Mutating a minibinder against a nuclear transport factor 2 family protein

The target is a nuclear transport factor 2 family protein from Bacteroidota.

Target sequence: MRTTKEVWEHHCIAFANANIDDVMFDFADDAIYVTTNKVIKGKENIYKQYDNHFKSLEVGSTSKIVSETIEGEIVFFEWTADTPSIYIADGVDTFVIRDGFIVAQTVRGTVISKVK

Starting minibinder: DEVEIVVYIRDDDGNEYEIVAREDPRANAGKVIYFFPQRPGRRFLFIIDFDEDGDSLELRVIAFNEDGKEVEYRFDADVPDADRLEFFIEIDDN

In silico complex, binder last:
Amino acid sequence: MRTTKEVWEHHCIAFANANIDDVMFDFADDAIYVTTNKVIKGKENIYKQYDNHFKSLEVGSTSKIVSETIEGEIVFFEWTADTPSIYIADGVDTFVIRDGFIVAQTVRGTVISKVK
Amino acid sequence: DEVEIVVYIRDDDGNEYEIVAREDPRANAGKVIYFFPQRPGRRFLFIIDFDEDGDSLELRVIAFNEDGKEVEYRFDADVPDADRLEFFIEIDDN
Repeated sequence: MRTTKEVWEHHCIAFANANIDDVMFDFADDAIYVTTNKVIKGKENIYKQYDNHFKSLEVGSTSKIVSETIEGEIVFFEWTADTPSIYIADGVDTFVIRDGFIVAQTVRGTVISKVK
Repeated sequence: DEVEIVVYIRDDDGNEYEIVAREDPRANAGKVIYFFPQRPGRRFLFIIDFDEDGDSLELRVIAFNEDGKEVEYRFDADVPDADRLEFFIEIDDN
């Protein structure tokens, strides 16, 4: 059974590869995705979030994980994104990883538009 | 106090990439992970791991091709007094 750290590392590599099936392998079937005033329930609906992200990814974009804290079932990570159209300076996510799968993800970040 | 970590990459089709990460080694004691989508079918992942004092780093560069196959390059370096550190990669997908 994969540890929390093993799931986290695999997820980062799968995400970097934009491999939607490999990214979604990490999620439990009944996982939830939680953001400001919104809950997305189930692996199929979370798939749509990641699919939309990879389809909208702009050439020349950079994102980075600036810190990660791993404790028990929790991965807490802070991130930034800098794309031709937007900037996010304050990205913060938590994964809850149980039994080798992500059972919950929280996402927060402030989108700053570069378009006038 | 920031150091530019510059990776020059040439692939086997002759495409060239200059990819820059900027970090303060003393502010980022630990791991920073960069995601660089360059074009459809060519992506890079940088994992930069500074030692506790910020005096040295390990760099892992993972390159992905259109088929999703990956190749990894690893470097160890001292953080220079100058504000720039350069690495050179020639990718051989064969």

All structures and binding outcomes described here come from computation, and none has been measured.

Round 1 applies E23Q+F64L to the starting design, our first template. The binder's Glu23 forms a salt bridge with the target's Lys64, while its Phe64 rests on Ile13, Ala16 and Asn17 of a target helix. Predicted affinity falls sharply, and the variant cannot be placed reliably on the target. Removing a charge and shrinking a hydrophobic side chain could each be costly, but the two cannot be separated here.

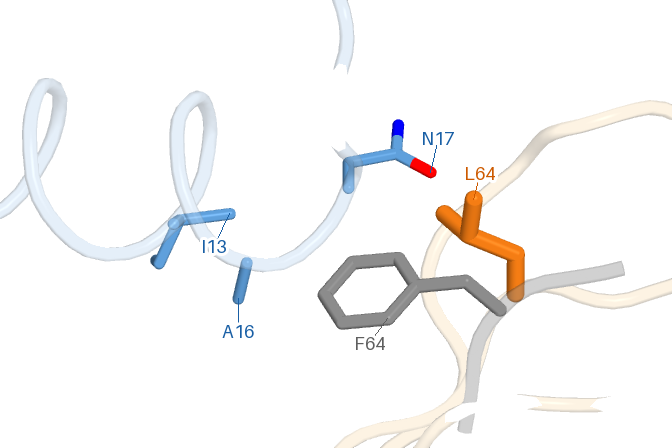
F64L is overlaid on the template's pose near Ile13, Ala16 and Asn17, with the old side chain gray, the new one orange and target residues blue. Each close-up shows one of several predicted models, with close polar atoms joined by dashes; the text follows the consensus of the predictions, so the two can differ.

Round 2 tries K31S+L45Y. The binder's Lys31 pairs with the target's Glu68, and Leu45 lies against the target's Ile13 and Ala16. Predicted affinity falls. Tyr45 reaches the same two residues, but Ser31, short and uncharged, makes no lasting contact. The missing salt bridge may contribute, as may a ring that adds bulk without finding new partners.

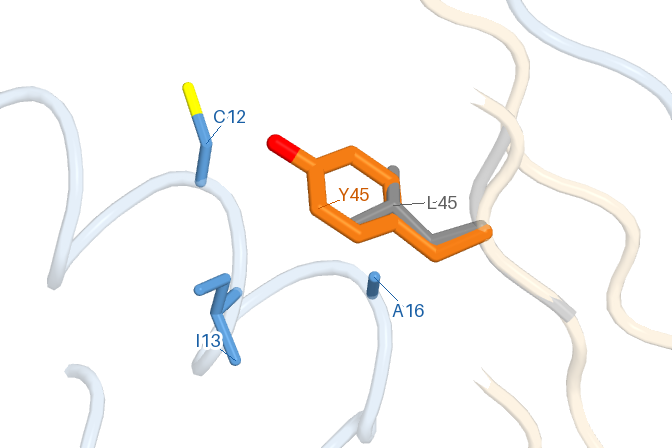
L45Y is shown beside the target's Cys12, Ile13 and Ala16.

In round 3, F64L+G68K alters the binder's ring over the target helix and its Gly68, whose backbone hydrogen-bonds to the target's Asn17. The result is a large fall in predicted affinity, with no dependable binding arrangement. Glycine allows close approaches and backbone angles that lysine may not, though the smaller Leu64 could share the blame.

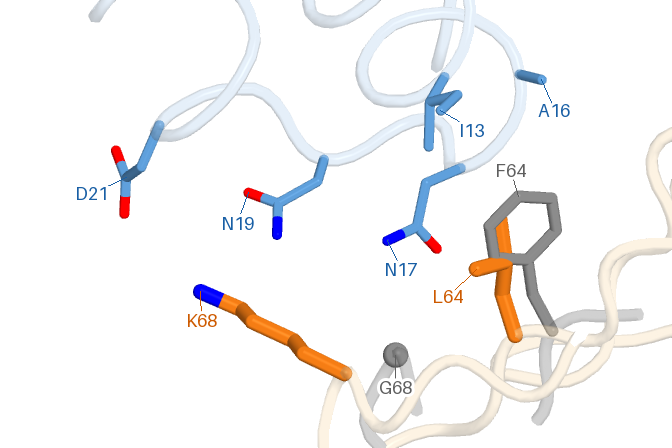
F64L+G68K is shown with the target's Ile13, Ala16, Asn17, Asn19 and Asp21.

Round 4 is F64L+E70I, pairing the same Phe64 mutation with one at the binder's Glu70, which only grazes the target's Ile13. Predicted affinity falls. Ile70 gets no better grip, Leu64 keeps only the target's Asn17, and the hydrogen bond from the binder's Gly68 is gone. In this variant, leucine seems to cover the helix less well than the broad ring.

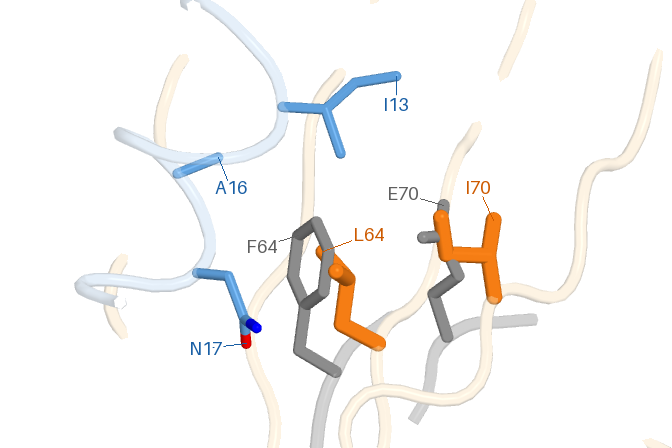
F64L+E70I is shown near the target's Ile13, Ala16 and Asn17.

Round 5 makes F35E+P37A+Q38F in the binder's third strand. Phe35 sits among the target's Phe15, Ala16, Ser63 and Ile65 and pairs its backbone with Ser63. Pro37 touches the target's Leu57 and Ser61, and Gln38 brushes its Val59. Here predicted affinity falls. Glu35 keeps the backbone pairing and adds a hydrogen bond to Ser63, but loses Ile65. Ala37 gains backbone bonds to the target's Gly60 and Ser61, while Phe38 stays peripheral. Putting a carboxylate in a largely hydrophobic site probably costs more than the new bonds return.

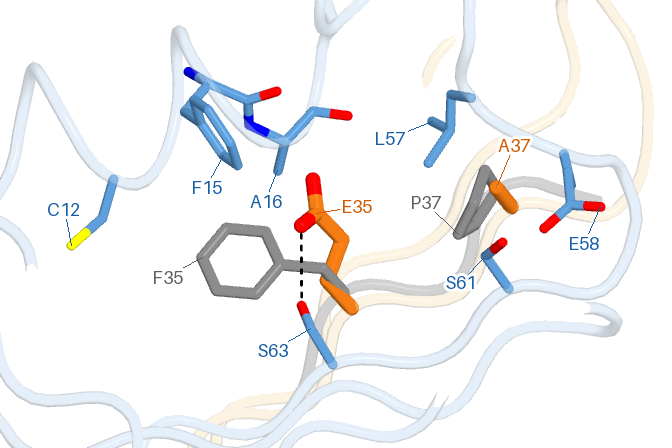
F35E+P37A is shown among the target's Phe15, Ala16, Leu57, Ser61 and Ser63.

Round 6 tests F36Q+L45A, where the binder's Phe36 leans on the target's Thr62 and Leu45 covers its Ile13 and Ala16. Predicted affinity falls relative to the template. The third strand appears to slip by one residue: Gln36 now meets the target's Ala16 and Ser63, and Tyr34 takes over backbone pairing with the target's Ile65. Ala45 hardly reaches Ala16, and the Lys31 salt bridge is lost. Reduced hydrophobic cover on the helix is a plausible cause.

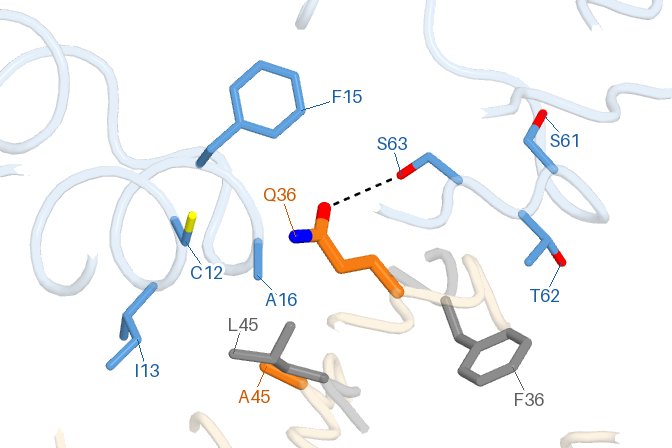
F36Q+L45A is shown with the target's Ile13, Ala16, Thr62 and Ser63.

Round 7 combines F36H+P40V+F64Q. In the template, Phe36 contacts the target's Thr62, the loop residue Pro40 skims its Val59, and Phe64 lies on its helix. Predicted affinity falls steeply, and no trustworthy complex emerges. Two phenylalanines have become polar and a loop has lost a rigid proline, so any of the three could be responsible.

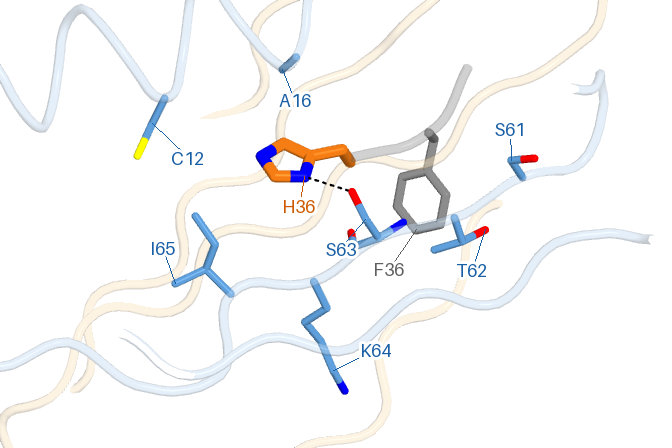
F36H is shown near the target's Ser61, Thr62, Ser63 and Lys64.

Round 8 brings Q38M+L45I, replacing the binder's Gln38, at the fringe of the target's Val59, and Leu45, on the target's Ile13 and Ala16. Predicted affinity falls a long way. Ile45 keeps both partners, and Met38 has no persistent contact. These small differences do not explain so large a loss.

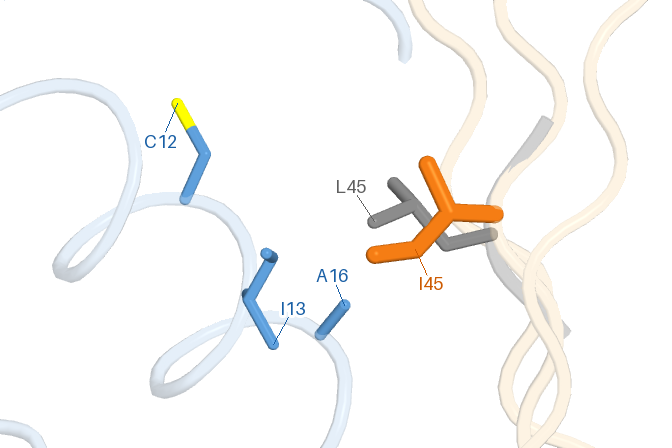
L45I is shown against the target's Cys12, Ile13 and Ala16.

Round 9 is Y34Q+F64L. The binder's Tyr34 lies across the target's Thr62 and Lys64, hydrogen-bonding to the latter, and Phe64 is on the helix as before. Predicted affinity is essentially unchanged, and the template stays. Gln34 turns to the target's Cys12 and Ile65, pairs its backbone with Ile65 and hydrogen-bonds to its Glu68, while the Lys31 salt bridge disappears. Leu64 holds the target's Ala16 and Asn17. Leucine can therefore be tolerated here, perhaps because the shifted strand compensates.

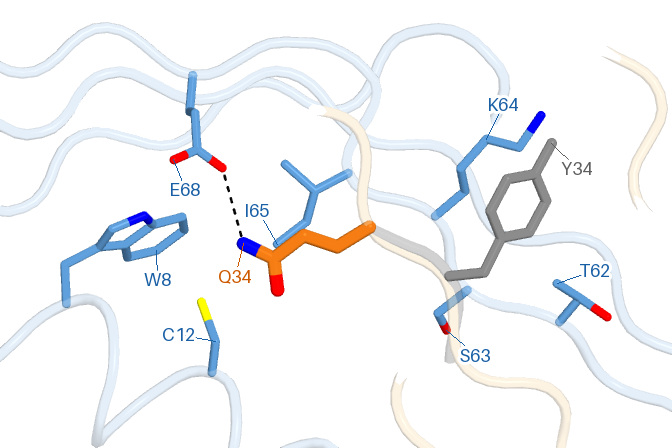
Y34Q is shown among the target's Cys12, Thr62, Lys64, Ile65 and Glu68.

Round 10 tries I33V+Q38F. The binder's Ile33 meets the target's Ile65 through both side chain and backbone, whereas Gln38 scarcely reaches the target's Val59. Predicted affinity rises, and this variant becomes the template. The binder shifts, letting Phe38 settle on the target's Leu57, Glu58 and Val59 and pair its backbone with the target's Ser61. Val33 largely withdraws, Tyr34 takes over at Ile65, and Phe36 occupies the hydrophobic site that Phe35 held. The Lys31 salt bridge is given up. The likely gain is a ring on the target's loop with hydrophobic cover kept elsewhere. Q38F found no such seat in round 5, so it seems to depend on the residues around it.

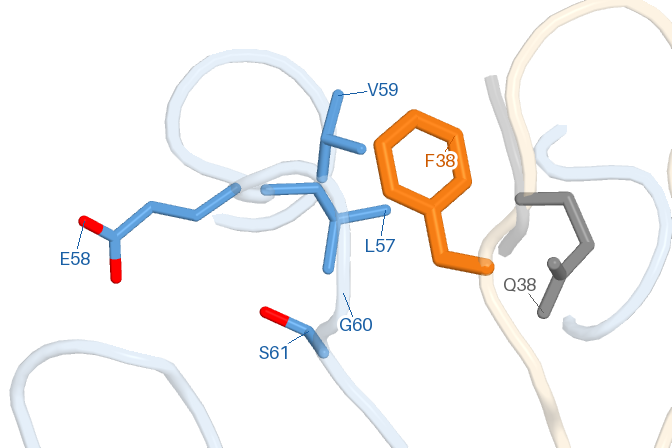
Q38F is shown beside the target's loop residues Leu57, Glu58 and Val59, with Gly60 and Ser61.

Round 11 applies F36A+F38S to this template. The binder's Phe36 now contacts the target's Phe15, Ala16, Ser63 and Ile65, and Phe38 covers the target loop, each also making a backbone bond. Predicted affinity falls heavily. Ala36 and Ser38 keep only glancing contacts, and even Tyr34 loses its backbone bond to Ile65. This suggests that the strand pairing relies on large side chains to hold it in place.

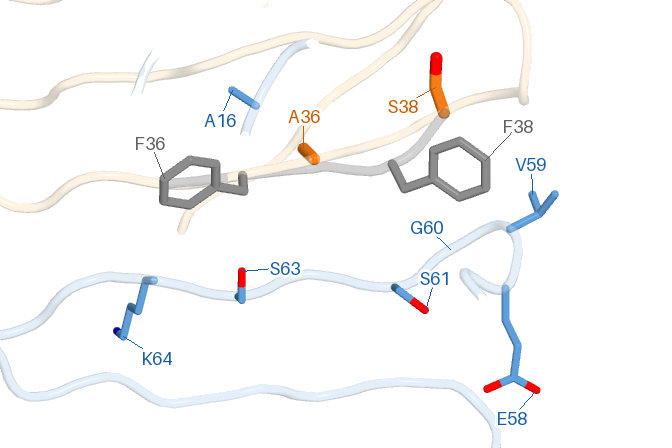
F36A+F38S is shown with the target's Ala16, Val59, Ser61 and Ser63.

Round 12 introduces V32Y+P40M+L45F. The binder's Val32 lightly touches the target's Ile65, Val66 and Ser67, Pro40 rests on its Val59, and Leu45 covers its Ile13 and Ala16. A large fall in predicted affinity follows. Tyr32 remains marginal and Met40 loosens the hold on Val59, although Phe45 adds the target's Cys12. Losing the proline or crowding the helix might be at fault; the extra contact is no guarantee of a better fit.

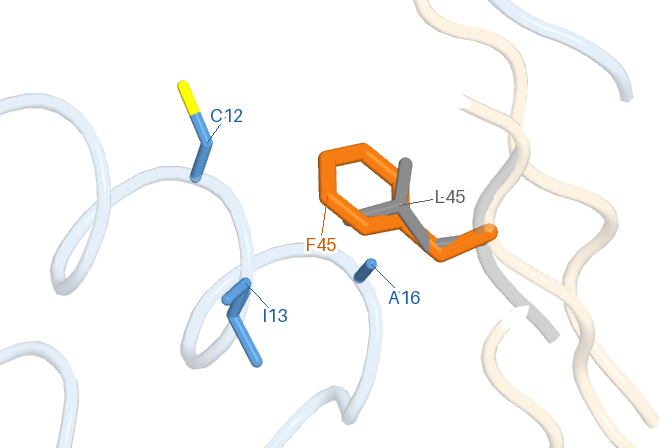
L45F is shown next to the target's Cys12, Ile13 and Ala16.

In round 13, E23D+F35P changes the binder's salt bridge partner for the target's Lys64, along with Phe35, now lying on the target's Thr62 and Lys64. Predicted affinity falls sharply. The shorter Asp23 no longer reaches the target, Pro35 contacts the target's Ser63, and Tyr34 loses its hold on the target's Cys12 and Ile65. Proline lacks an amide hydrogen and suits a regular strand poorly, so distorted pairing probably compounds the lost bridge.

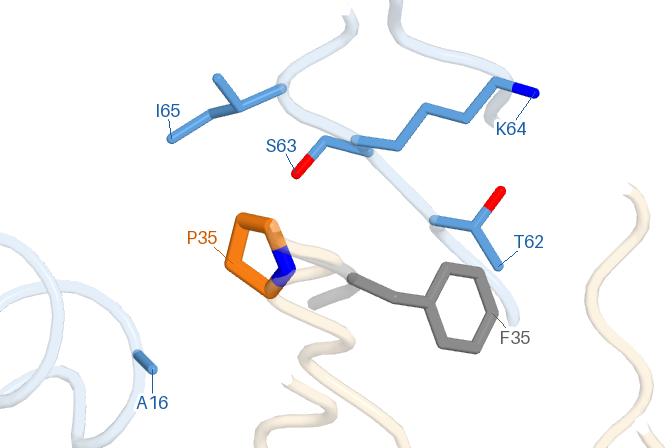
F35P is shown along the target's Thr62, Ser63, Lys64 and Ile65.

Round 14 tests F36Y+R43F. The binder's Phe36 fills the site beside the target's Phe15, while Arg43 lies on the target's Asn17 and Ala18 and hydrogen-bonds to its Ala16 backbone. Predicted affinity falls drastically, and the binder's placement is uncertain. The added hydroxyl may be unwelcome in a hydrophobic site, and Phe43 cannot reproduce arginine's side-chain hydrogen bond.

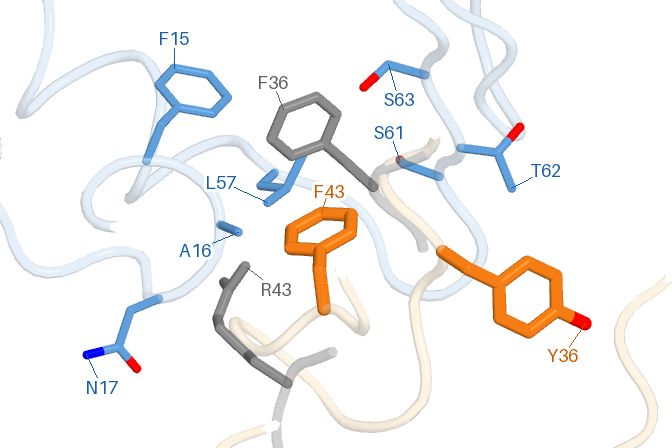
F36Y+R43F is shown with the target's Phe15, Ala16, Asn17 and Ser63.

Round 15 is R22E+E70S. The binder's Arg22 makes a backbone hydrogen bond with the target's Lys64, and Glu70 just brushes the target's Ile13. Predicted affinity again falls a great deal. Neither new residue stays in contact, and the binder's Tyr34, Phe35 and Phe38 each lose a partner. The charge reversal may unsettle the binder's own sheet, but the contacts leave the cause open.

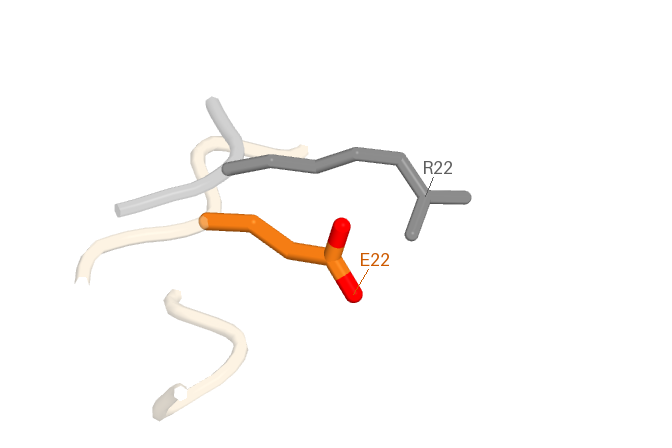
R22E is shown with no target residue near enough to draw.

Round 16 makes F35Y+F36M. The binder's Phe35 lies on the target's Thr62 and Lys64, and Phe36 points the other way, toward its Phe15, Ala16, Ser63 and Ile65. Predicted affinity rises, and both mutations enter the template. Tyr35 hydrogen-bonds to Lys64, and Met36 keeps the ring's contacts while adding the target's Cys12. The binder's Arg39 gains hydrogen bonds to the target's Ser61 backbone and Thr62, and Tyr34 now lies against the target's Glu68. A hydroxyl plausibly suits the polar side of the strand and a flexible chain the hydrophobic side, though neither is tested alone.

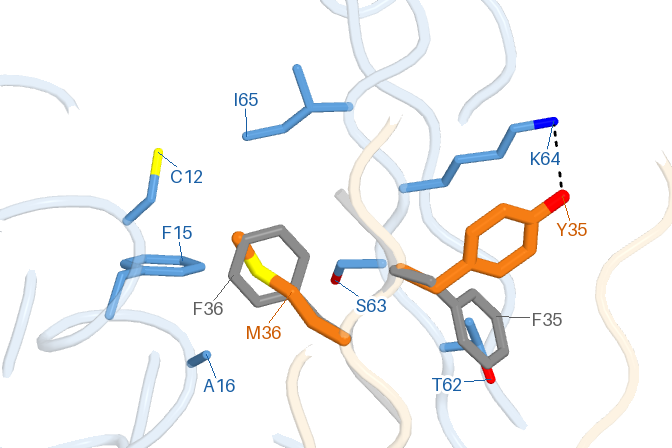
F35Y+F36M is shown among the target's Cys12, Phe15, Ala16, Ser63, Lys64 and Ile65.

Round 17 tries M36F+R74E. The binder's Met36 sits between the target's helix and strand, and Arg74 has no regular contact with the target. Predicted affinity falls steeply, leaving no reliable model of the complex. Since Phe36 served in the previous template, the charge reversal is suspect, perhaps acting through the binder's fold or overall charge. A poorer fit of the ring alongside Tyr35 is also possible.

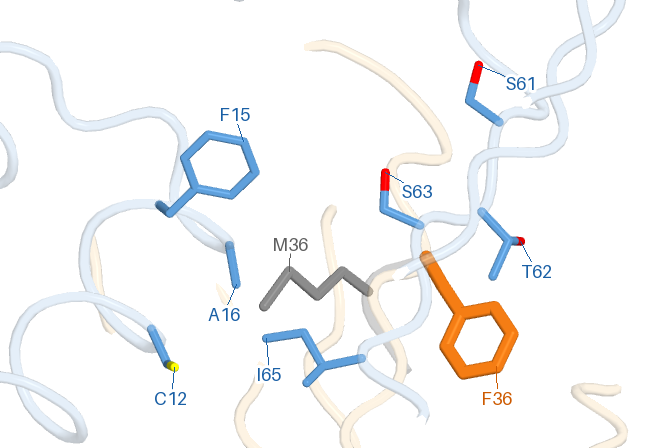
M36F is overlaid on the template's pose, near the target's Cys12, Phe15, Ala16, Ser63 and Ile65.

Round 18 combines V32T+Y34R+M36L. The binder's Val32 grazes the target's Ile65 and Glu68. Tyr34 contacts the target's Cys12, Ile65 and Glu68, hydrogen-bonding to Glu68 and the Ile65 backbone, and Met36 fills the hydrophobic site. Predicted affinity rises, and all three mutations are kept. Arg34 forms salt bridges with the target's Glu9 and Glu68 while preserving the Cys12 and Ile65 contacts. Thr32 rests on Glu68, and Leu36 retains the target's Phe15, Ala16 and Ser63. Arginine's long stem and charged tip seem well matched to a hydrophobic patch edged by acids, though the credit belongs to the trio.

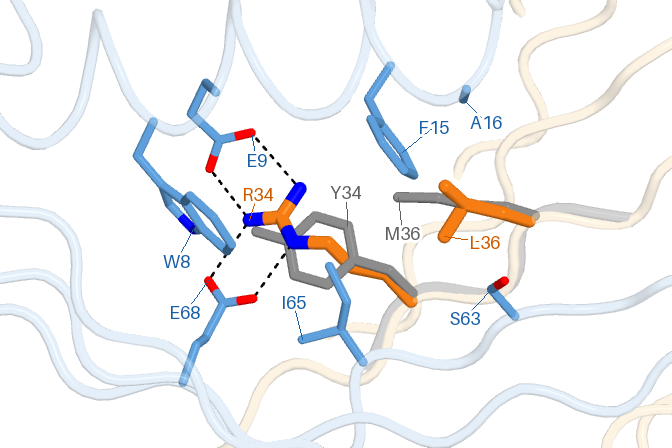
Y34R+M36L is shown with the target's Glu9, Phe15, Ala16, Ser63, Ile65 and Glu68.

This variant is the best of the run, with a confidently modelled interface and predicted affinity far above the start. It carries V32T+I33V+Y34R+F35Y+F36L+Q38F relative to the starting design.

Final minibinder: DEVEIVVYIRDDDGNEYEIVAREDPRANAGKTVRYLPFRPGRRFLFIIDFDEDGDSLELRVIAFNEDGKEVEYRFDADVPDADRLEFFIEIDDN

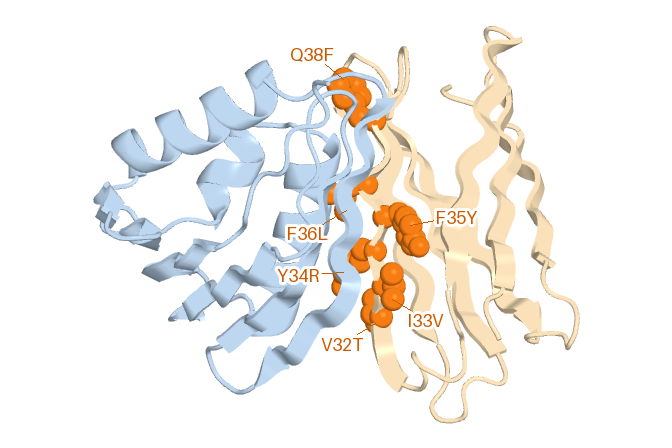
The final complex is shown with the target pale blue, the binder pale orange and side chains that differ from the start as orange spheres.

The predictions favor a binder whose third strand pairs with the target's strand from Gly60 to Ile65, through the backbones of binder positions 34, 36 and 38. Position 34 does well with arginine, reaching the target's Glu9 and Glu68. Position 36 wants a substantial hydrophobic side chain against the target's Phe15 and Ala16, with leucine, methionine and phenylalanine all appearing in improved designs. Position 38 favors phenylalanine on the target's Leu57 to Val59. On the more polar side, the binder's Tyr35 and Glu23 engage the target's Lys64, and Arg39 bonds to its Ser61 and Thr62.

The predictions also favor keeping the binder's Arg43, Leu45, Ile62, Phe64 and Gly68 over the target's Ile13 to Ala18, and Pro40 on its Val59. Every variant that changes Leu45 fares worse, and none that changes Phe64 improves. They disfavor small or polar residues at the hydrophobic anchors, proline at position 35, and charge reversals at the binder's Arg22 and Arg74. Because every round changes several residues, these preferences are inferences from combinations.